Biochemist: The target is Lct26 from Actinomycetes, possibly just one domain of it: MAPTGVTRSRLHDILATHIGLEPEVVDGATDSSLADLGVDSIGLIELQKAVSDEYDTELPDEAHAWSLDQIIDHLNSTTRKAS

The starting binder is a nanobody: QVQLQESGGGLVQAGGSLRLSCAASERISDNYTMGWFRQGPGKEREFAAAILWRNGISYYADSVKGRFTISRDNDKNTVYLQMNSLKPDDTAVYYCAARRDGSLVRPRRLELWDYWGQGTQVTVSS

Predicted complex (target, then binder):
């Protein structure tokens, strides 16, 4: 069965497991970027690695300044095969 | 080096309110995360609330969410904890803390908090 798209719930798990950023923090600040929440460059690299391992796609460095919704949109645009 | 001093603790009846203050000895910069921890009788010190100084983003432990509000006053160099609907289980020494990394990552890890106050006692009677 082909995987569905990137979900908010799954990305929450990745953030909590690899970065230590709690889902409640992210959901309480939906317009805030990873940088706004205090994720540093090491945390971004860990996220990039986890995303690459899970979705076989690259999260660009610019994602440090993106909200979670922007990250989800990006990953869904890059991990889905052209329809 | 930042020194933190809590005040506002005391005895209060269940259902009551208290406001704790934490004054910093130096100007708190935008790089700081300020927080409150508490340690009840026979328990380990636990996270209660945190606020990012630069943007005001806040995070709360489940046990206090909806009853406690953390806030900051840049002009007074002070962080507050407004505690409403207090329960006997809220009885604890409350500690103000600061971390220099401006982060809400892993807020419960005590070793990530660089500066600590001496604590103020809150006692909630039934």
């Amino acid at each position: 069965m082909a995987p569905t798209g990137v979900t908010r719930s799954r990305l929450h798990d990745i953030l909590a497991t690899h970065i230590g950023l709690e889902p409640e923090v992210v959901d309480g600040a939906t317009d805030s970027s990873l940088a706004d929440l205090g994720v540093d460059s090491i945390g971004l690299i860990e996220l990039q690695k986890a995303v690459s391992d899970e979705y076989d796609t690259e999260l660009p460095d610019e994602a440090h300044a993106w909200s979670l919704d922007q990250i989800i949109d990006h990953l869904n645009s890059t991990t889905r095969k052209a329809s | 080096q930042v020194q933190l001093q809590e005040s506002g603790g005391g005895l209060v009846q269940a259902g009551g309110s208290l406001r704790l203050s934490c004054a910093a000895s130096e100007r708190i910069s935008d790089n700081y995360t300020m927080g409150w921890f508490r340690q009840g009788p026979g328990k380990e010190r636990e996270f209660a609330a945190a606020i990012l100084w630069r943007n005001g983003i806040s995070y709360y432990a489940d046990s206090v969410k909806g009853r406690f509000t953390i806030s900051r006053d840049n002009d007074k160099n002070t962080v507050y904890l407004q505690m409403n609907s207090l329960k006997p289980d809220d009885t604890a020494v409350y500690y103000c803390a600061a971390r220099r990394d401006g982060s809400l990552v892993r807020p419960r890890r005590l070793e990530l908090w660089d500066y600590w106050g001496q604590g103020t006692q809150v006692t909630v009677s039934s």

Where do they meet?

Structural biologist: Between target residues T17 and V39, on helices and loops that mix hydrophobic side chains, acidic ones and accessible backbone. The binder mainly uses its CDR2 and CDR3 loops, and numbering is sequential along each chain, not by an antibody scheme. All structures and binding outcomes here are computed, not measured.

Biochemist: In the first round, does L52I weaken or strengthen the binder's grip?

Structural biologist: It strengthens the predicted grip. This CDR2 position rests against target L37 as either leucine or isoleucine, while binder I57 loses touch with target A29. Isoleucine's branching may suit that hydrophobic spot, though the contacts don't reveal why. This becomes the parent sequence, on which the next mutation is made.

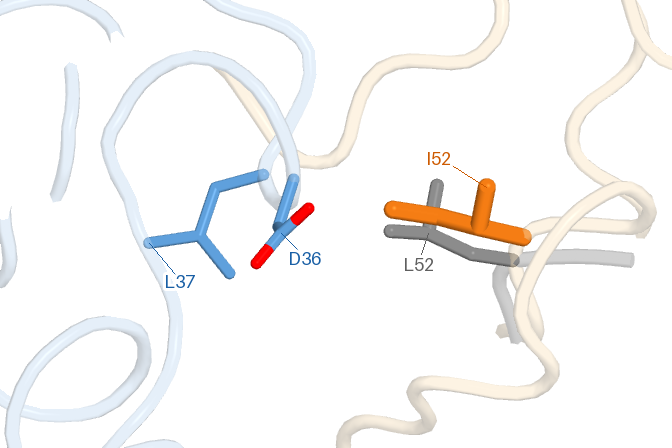
L52I beside target D36 and L37, with the old side chain gray, the new one orange and target residues blue. The close-ups each come from a single predicted structure, whose polar contacts are dashed; only those that persist from model to model count as bonds in the text.

Biochemist: If G102R is made, does binding suffer?

Structural biologist: Yes, predicted binding suffers badly. The CDR3 glycine only grazes target L37 and G38, yet with arginine the binder has no reliable placement. The loop may need glycine's small size or flexibility, so G102 stays.

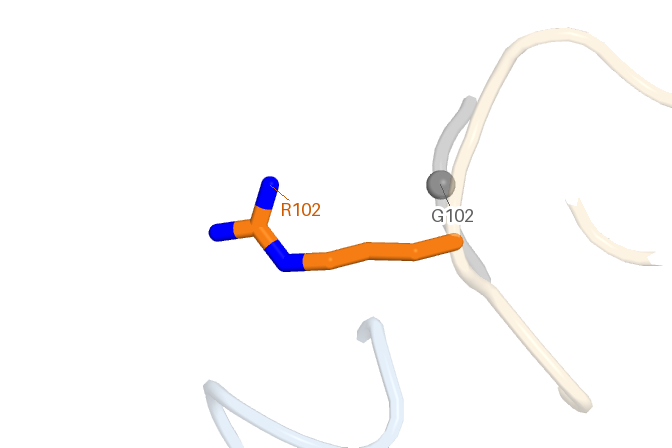
G102R, with no target residue near enough to be drawn.

Biochemist: Give me a call on S103D: keep, cut, or indifferent?

Structural biologist: Cut; modelled binding is far worse. S103, in CDR3, nestles against target G38 and hydrogen-bonds to its backbone. With aspartate, no convincing complex emerges. A carboxylate probably replaces that small hydroxyl poorly, especially near an acidic surface.

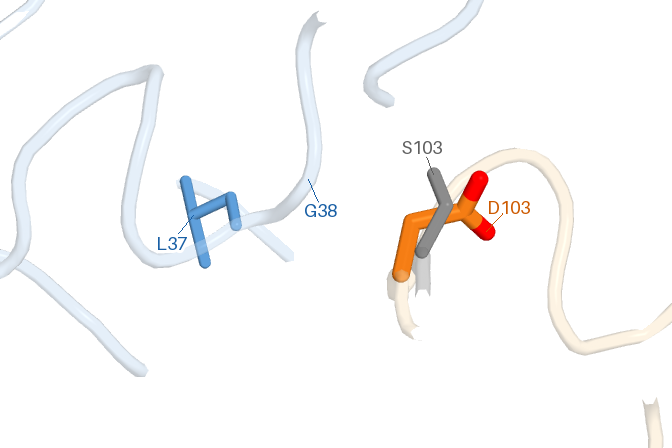
S103D with target L37 and G38.

Biochemist: What happens to affinity with G102N?

Structural biologist: Predicted affinity falls. Asparagine skims target G38 but no longer L37, and a new contact between binder V105 and target L21 doesn't compensate. Even a modest, neutral side chain seems to disturb this loop, so the parent sequence stands.

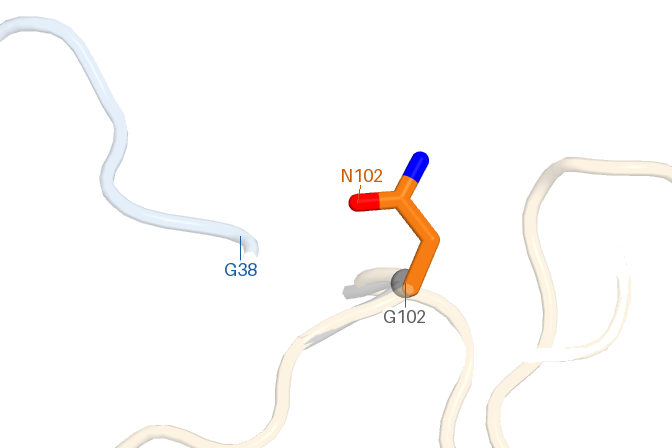
G102N next to target G38.

Biochemist: Up, down, or flat: binding after N55H+S103Y?

Structural biologist: Far down in the prediction, so both are dropped. N55 in CDR2 hydrogen-bonds to the backbone of target D36, as S103 does to G38. With rings at both positions, the binding arrangement becomes uncertain. Crowding is plausible, but I can't divide the blame.

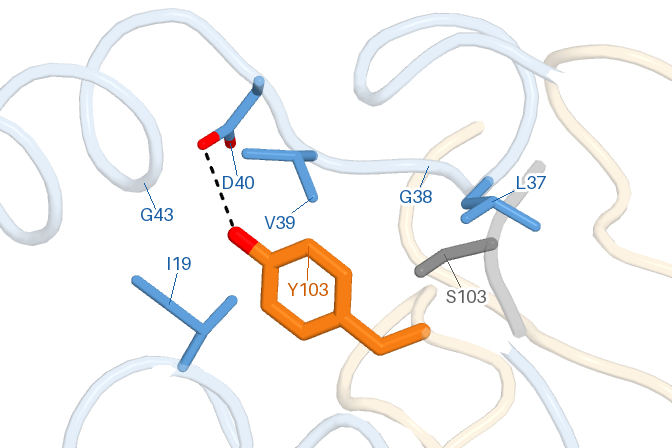
S103Y, from N55H+S103Y, among target I19, L37, G38, V39 and D40.

Biochemist: If we swap in G102P, does the binder hold on any differently?

Structural biologist: Yes, its predicted hold weakens. Proline keeps only a faint touch on target G38, without glycine's brush against L37. Since arginine, asparagine and proline all lose, I infer that glycine stays for the backbone shape it allows.

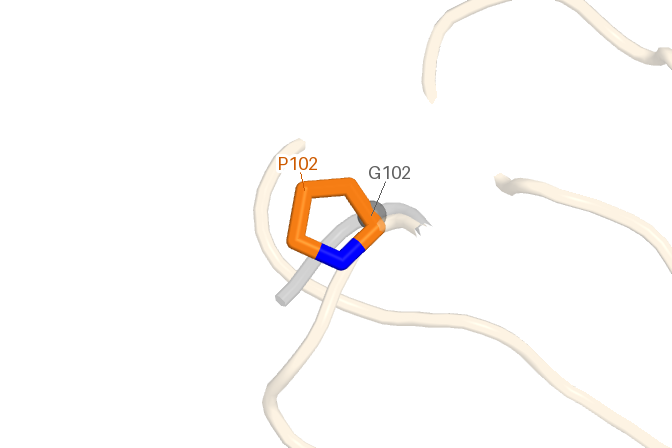
G102P, with no target residue within drawing range.

Biochemist: Does S103M weaken or strengthen the grip?

Structural biologist: It greatly weakens the modelled grip. Methionine lacks serine's hydroxyl for bonding to the target G38 backbone, and the binder finds no dependable position. It is uncharged, so charge alone can't explain this site's intolerance. Serine's size and hydrogen bond probably matter, and it stays.

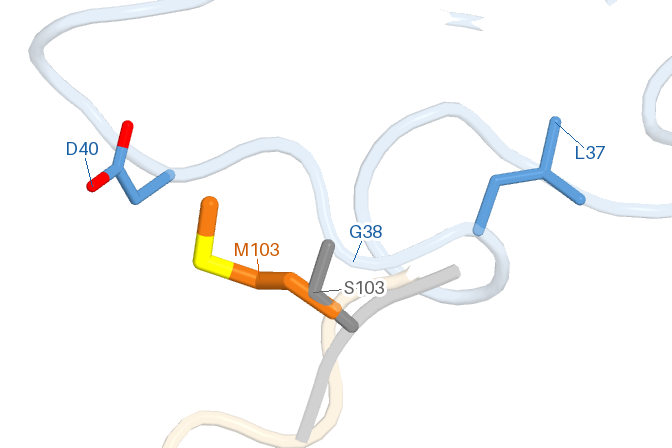
S103M near target L37, G38 and D40.

Biochemist: Would binding suffer with Y59G?

Structural biologist: No, predicted binding improves greatly. The CDR2 tyrosine lies against target E24 and V25, whereas glycine hardly reaches V25. But binder K65, in the framework, now hydrogen-bonds to the target E24 backbone and forms a salt bridge with D27. Removing the ring seemingly lets the framework settle closer. Y59G joins L52I in the parent sequence.

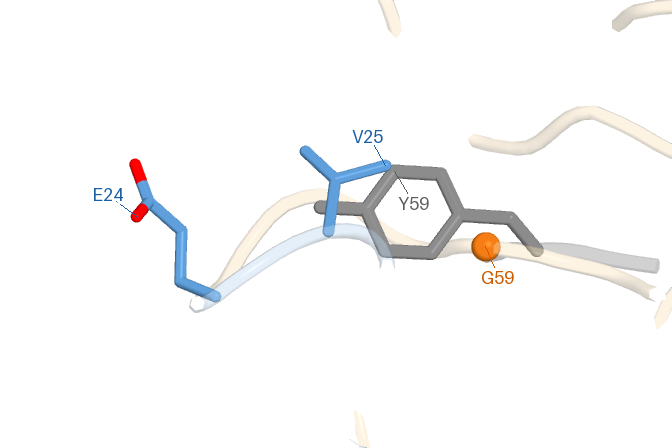
Y59G alongside target E24 and V25.

Biochemist: Your call on R54H+G59R: keep, cut, or indifferent?

Structural biologist: Cut; computed binding is much worse. In CDR2, R54 hydrogen-bonds to the backbone of target A35 and D36, while histidine makes no lasting contact. R59 gains packing and a hydrogen bond with target V25, but binder K65 loses its bond to the E24 backbone. Either mutation could be responsible.

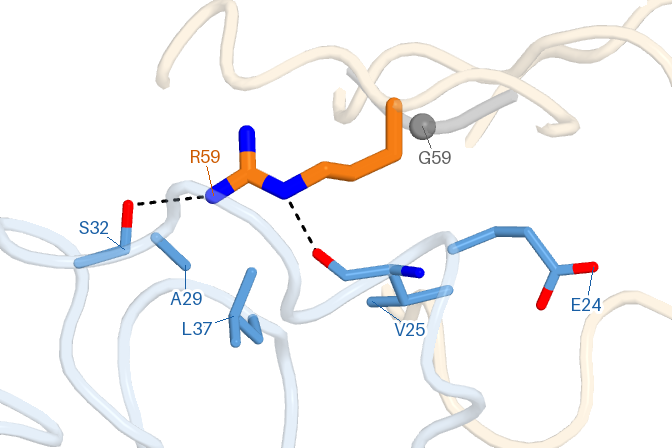
G59R, from R54H+G59R, with target E24, V25, A29, S32 and L37.

Biochemist: What happens to affinity with R54P?

Structural biologist: Predicted affinity holds about steady, and the parent sequence is unchanged. Proline gives up arginine's bonds to target A35 and D36 and makes no persistent replacement, so those bonds look dispensable. That casts suspicion on G59R in the previous round, although histidine needn't behave like proline.

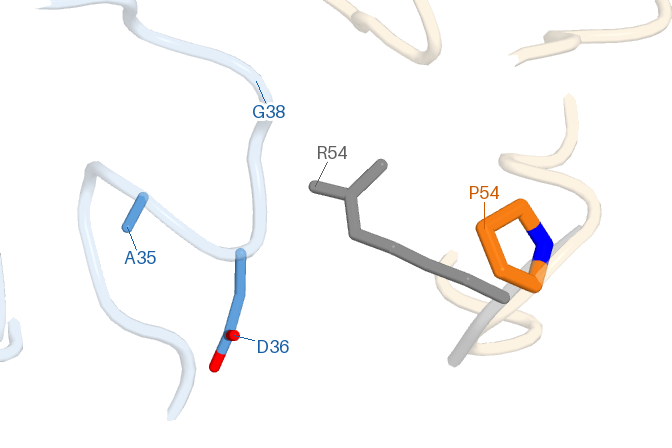
R54P near target A35, D36 and G38.

Biochemist: Up, down, or flat after S58T+R106Y?

Structural biologist: Up, as modelled. In CDR2, serine lightly touches target V25, and threonine brushes V26 too. In CDR3, tyrosine trades arginine's hydrogen bond to the target I19 backbone for packing against I19, while preserving the packing and main-chain bond with G20. Binder I57 and K65 also gain packing against target L37 and D27, respectively. A ring plausibly suits hydrophobic I19, but neither mutation is tested alone. Both enter the parent sequence.

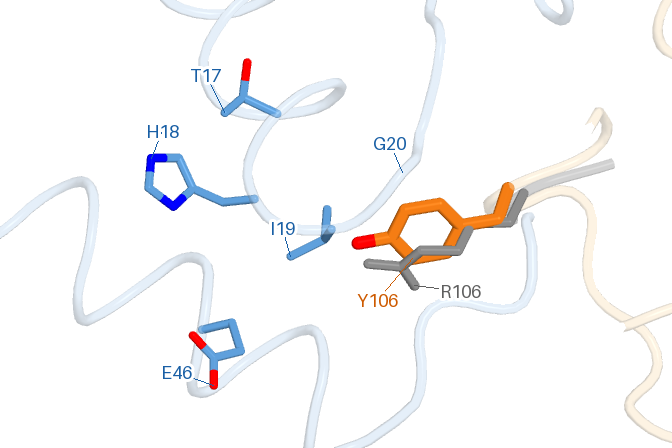
R106Y, from S58T+R106Y, beside target T17, H18, I19 and G20.

Biochemist: If we swap in P107A, does the hold change?

Structural biologist: Yes, the binder is predicted to lose some hold. The CDR3 proline sits against target E22, while alanine merely grazes V25. Binder D62, L104 and V105 gain contacts, but framework Y60 loses a main-chain bond with target V25, and I57 slips off target L37. Proline stays; its ring probably both fills space and braces the loop.

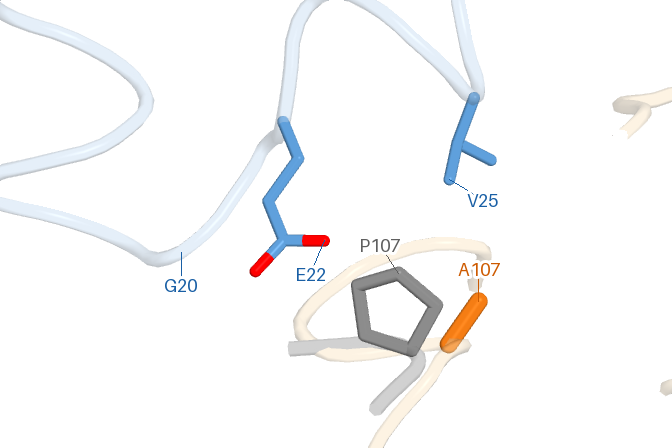
P107A with target G20, E22 and V25.

Biochemist: Does L104D weaken or strengthen the grip?

Structural biologist: It sharply weakens the predicted grip and is discarded. L104 in CDR3 leans on target V26, and its main chain bonds to that of L37. Aspartate leaves no trustworthy docking, probably because it brings a charge into hydrophobic surroundings.

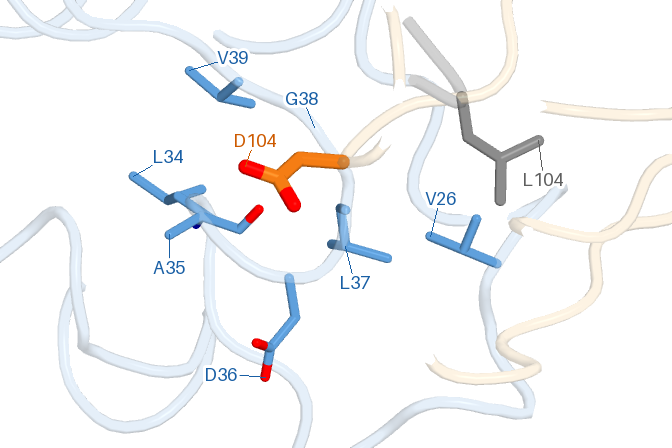
L104D laid onto the parent sequence's pose, among target V26, L34, L37 and V39.

Biochemist: If Y106D is made, does binding suffer?

Structural biologist: Yes, modelled binding suffers. The main-chain bond with target G20 survives, but the ring's packing against I19 and G20 goes. Binder V105 picks up G20, while K65 and P107 lose packing against target D27 and E22. Aspartate is probably too short and polar to cover this patch, so tyrosine stays.

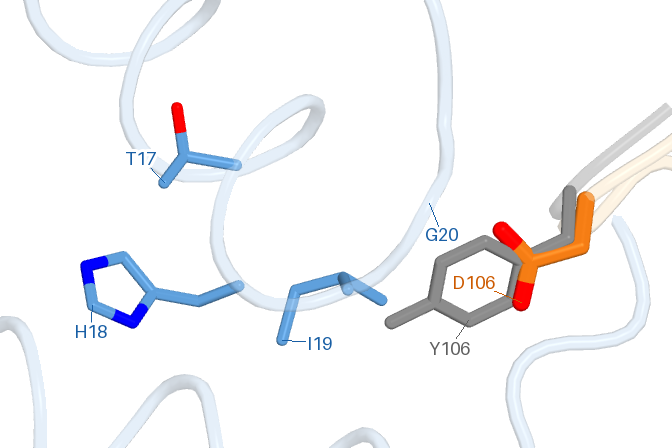
Y106D beside target T17, H18, I19 and G20.

Biochemist: And G59F: keep, cut, or indifferent?

Structural biologist: Cut; predicted binding worsens greatly. Where glycine scarcely meets target V25 and V26, phenylalanine presses against E24 and V25, like the original tyrosine. Binder L104 gains contact with V25, but framework F47 and Y60 lose their packing and main-chain bond there, and K65 loses its bond to E24. The ring appears to prop the framework away.

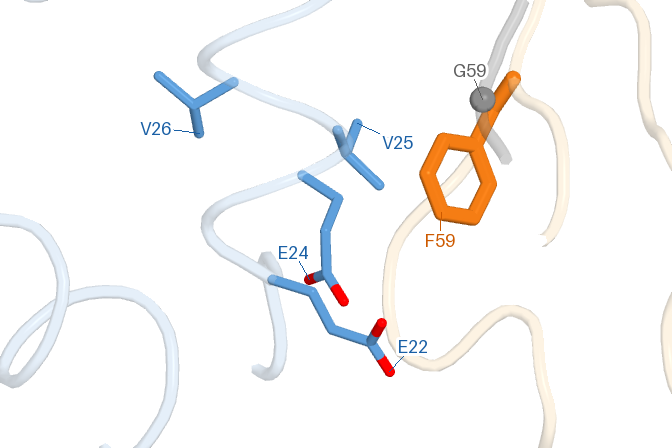
G59F with target E22, E24, V25 and V26.

Biochemist: What happens to affinity with I57Y+Y106D?

Structural biologist: Computed affinity falls steeply, so neither is kept. I57 in CDR2 lies against target D36 and L37. Tyrosine leaves L37, contacting S32 and D36 and hydrogen-bonding to the latter. D106 again lacks the ring's packing, and binder F47 and Y60 lose hold of target V25, despite a new salt bridge from binder R108 to target E24. Y106D alone costs less, suggesting that I57Y adds harm.

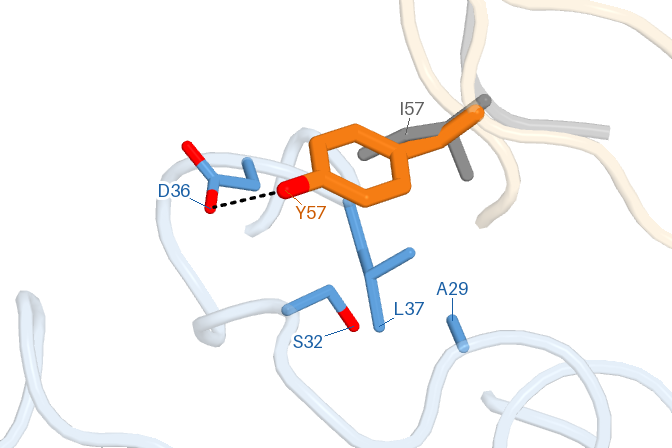
I57Y, from I57Y+Y106D, near target A29, S32, D36 and L37.

Biochemist: Up, down, or flat after G59M?

Structural biologist: Down in the prediction, though less than with phenylalanine. Methionine touches target E22, E24 and V25, far more than glycine does. Yet binder F47 loses target V25, and K65 loses its bond to E24 and its packing against D27. Even a flexible side chain seems to obstruct the framework, so glycine stays.

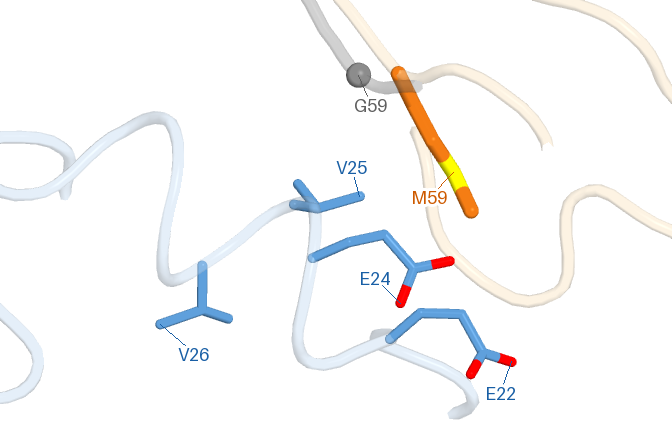
G59M with target E22, E24, V25 and V26.

Biochemist: Which design comes out best overall?

Structural biologist: L52I+S58T+Y59G+R106Y, predicted to bind far better than the start, with a confidently modelled interface: QVQLQESGGGLVQAGGSLRLSCAASERISDNYTMGWFRQGPGKEREFAAAIIWRNGITGYADSVKGRFTISRDNDKNTVYLQMNSLKPDDTAVYYCAARRDGSLVYPRRLELWDYWGQGTQVTVSS

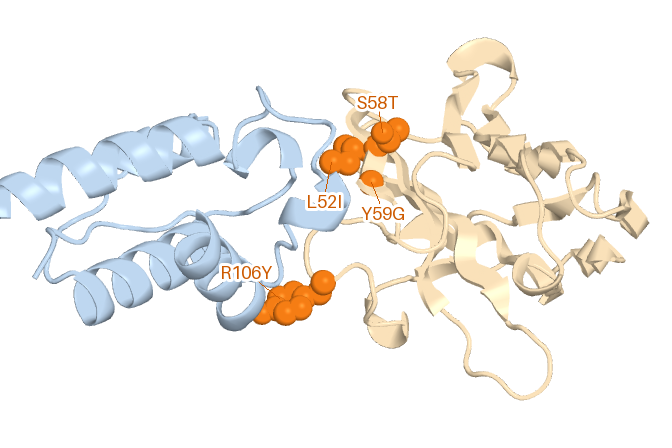
The whole final complex, with the target pale blue, the binder pale orange and side chains that differ from the start as orange spheres.

Biochemist: So what does this target want from a binder?

Structural biologist: The predictions favor a close fit to its backbone, supported by hydrophobic packing. In CDR3, that means glycine at 102, serine at 103 against target G38, leucine at 104 against V26 and proline at 107 against E22. Tyrosine at 106, which arrives together with T58, covers target I19 and G20. Binder V105 touches target L21 and V39, and R108 pairs with E22, though neither is varied.

In CDR2, they favor isoleucines at 52 and 57 against target L37. N55 bonds to the target D36 backbone but is never changed alone, and R54 looks replaceable, at least by proline. Above all, glycine at 59 appears to make room for framework F47, Y60 and K65 to engage target E24, V25 and D27.

They argue against bulk at 59, replacing G102, S103 or P107, aspartate at 104 or 106, and probably tyrosine at 57. A side chain that gains contacts of its own can still lower predicted binding when its neighbors lose theirs.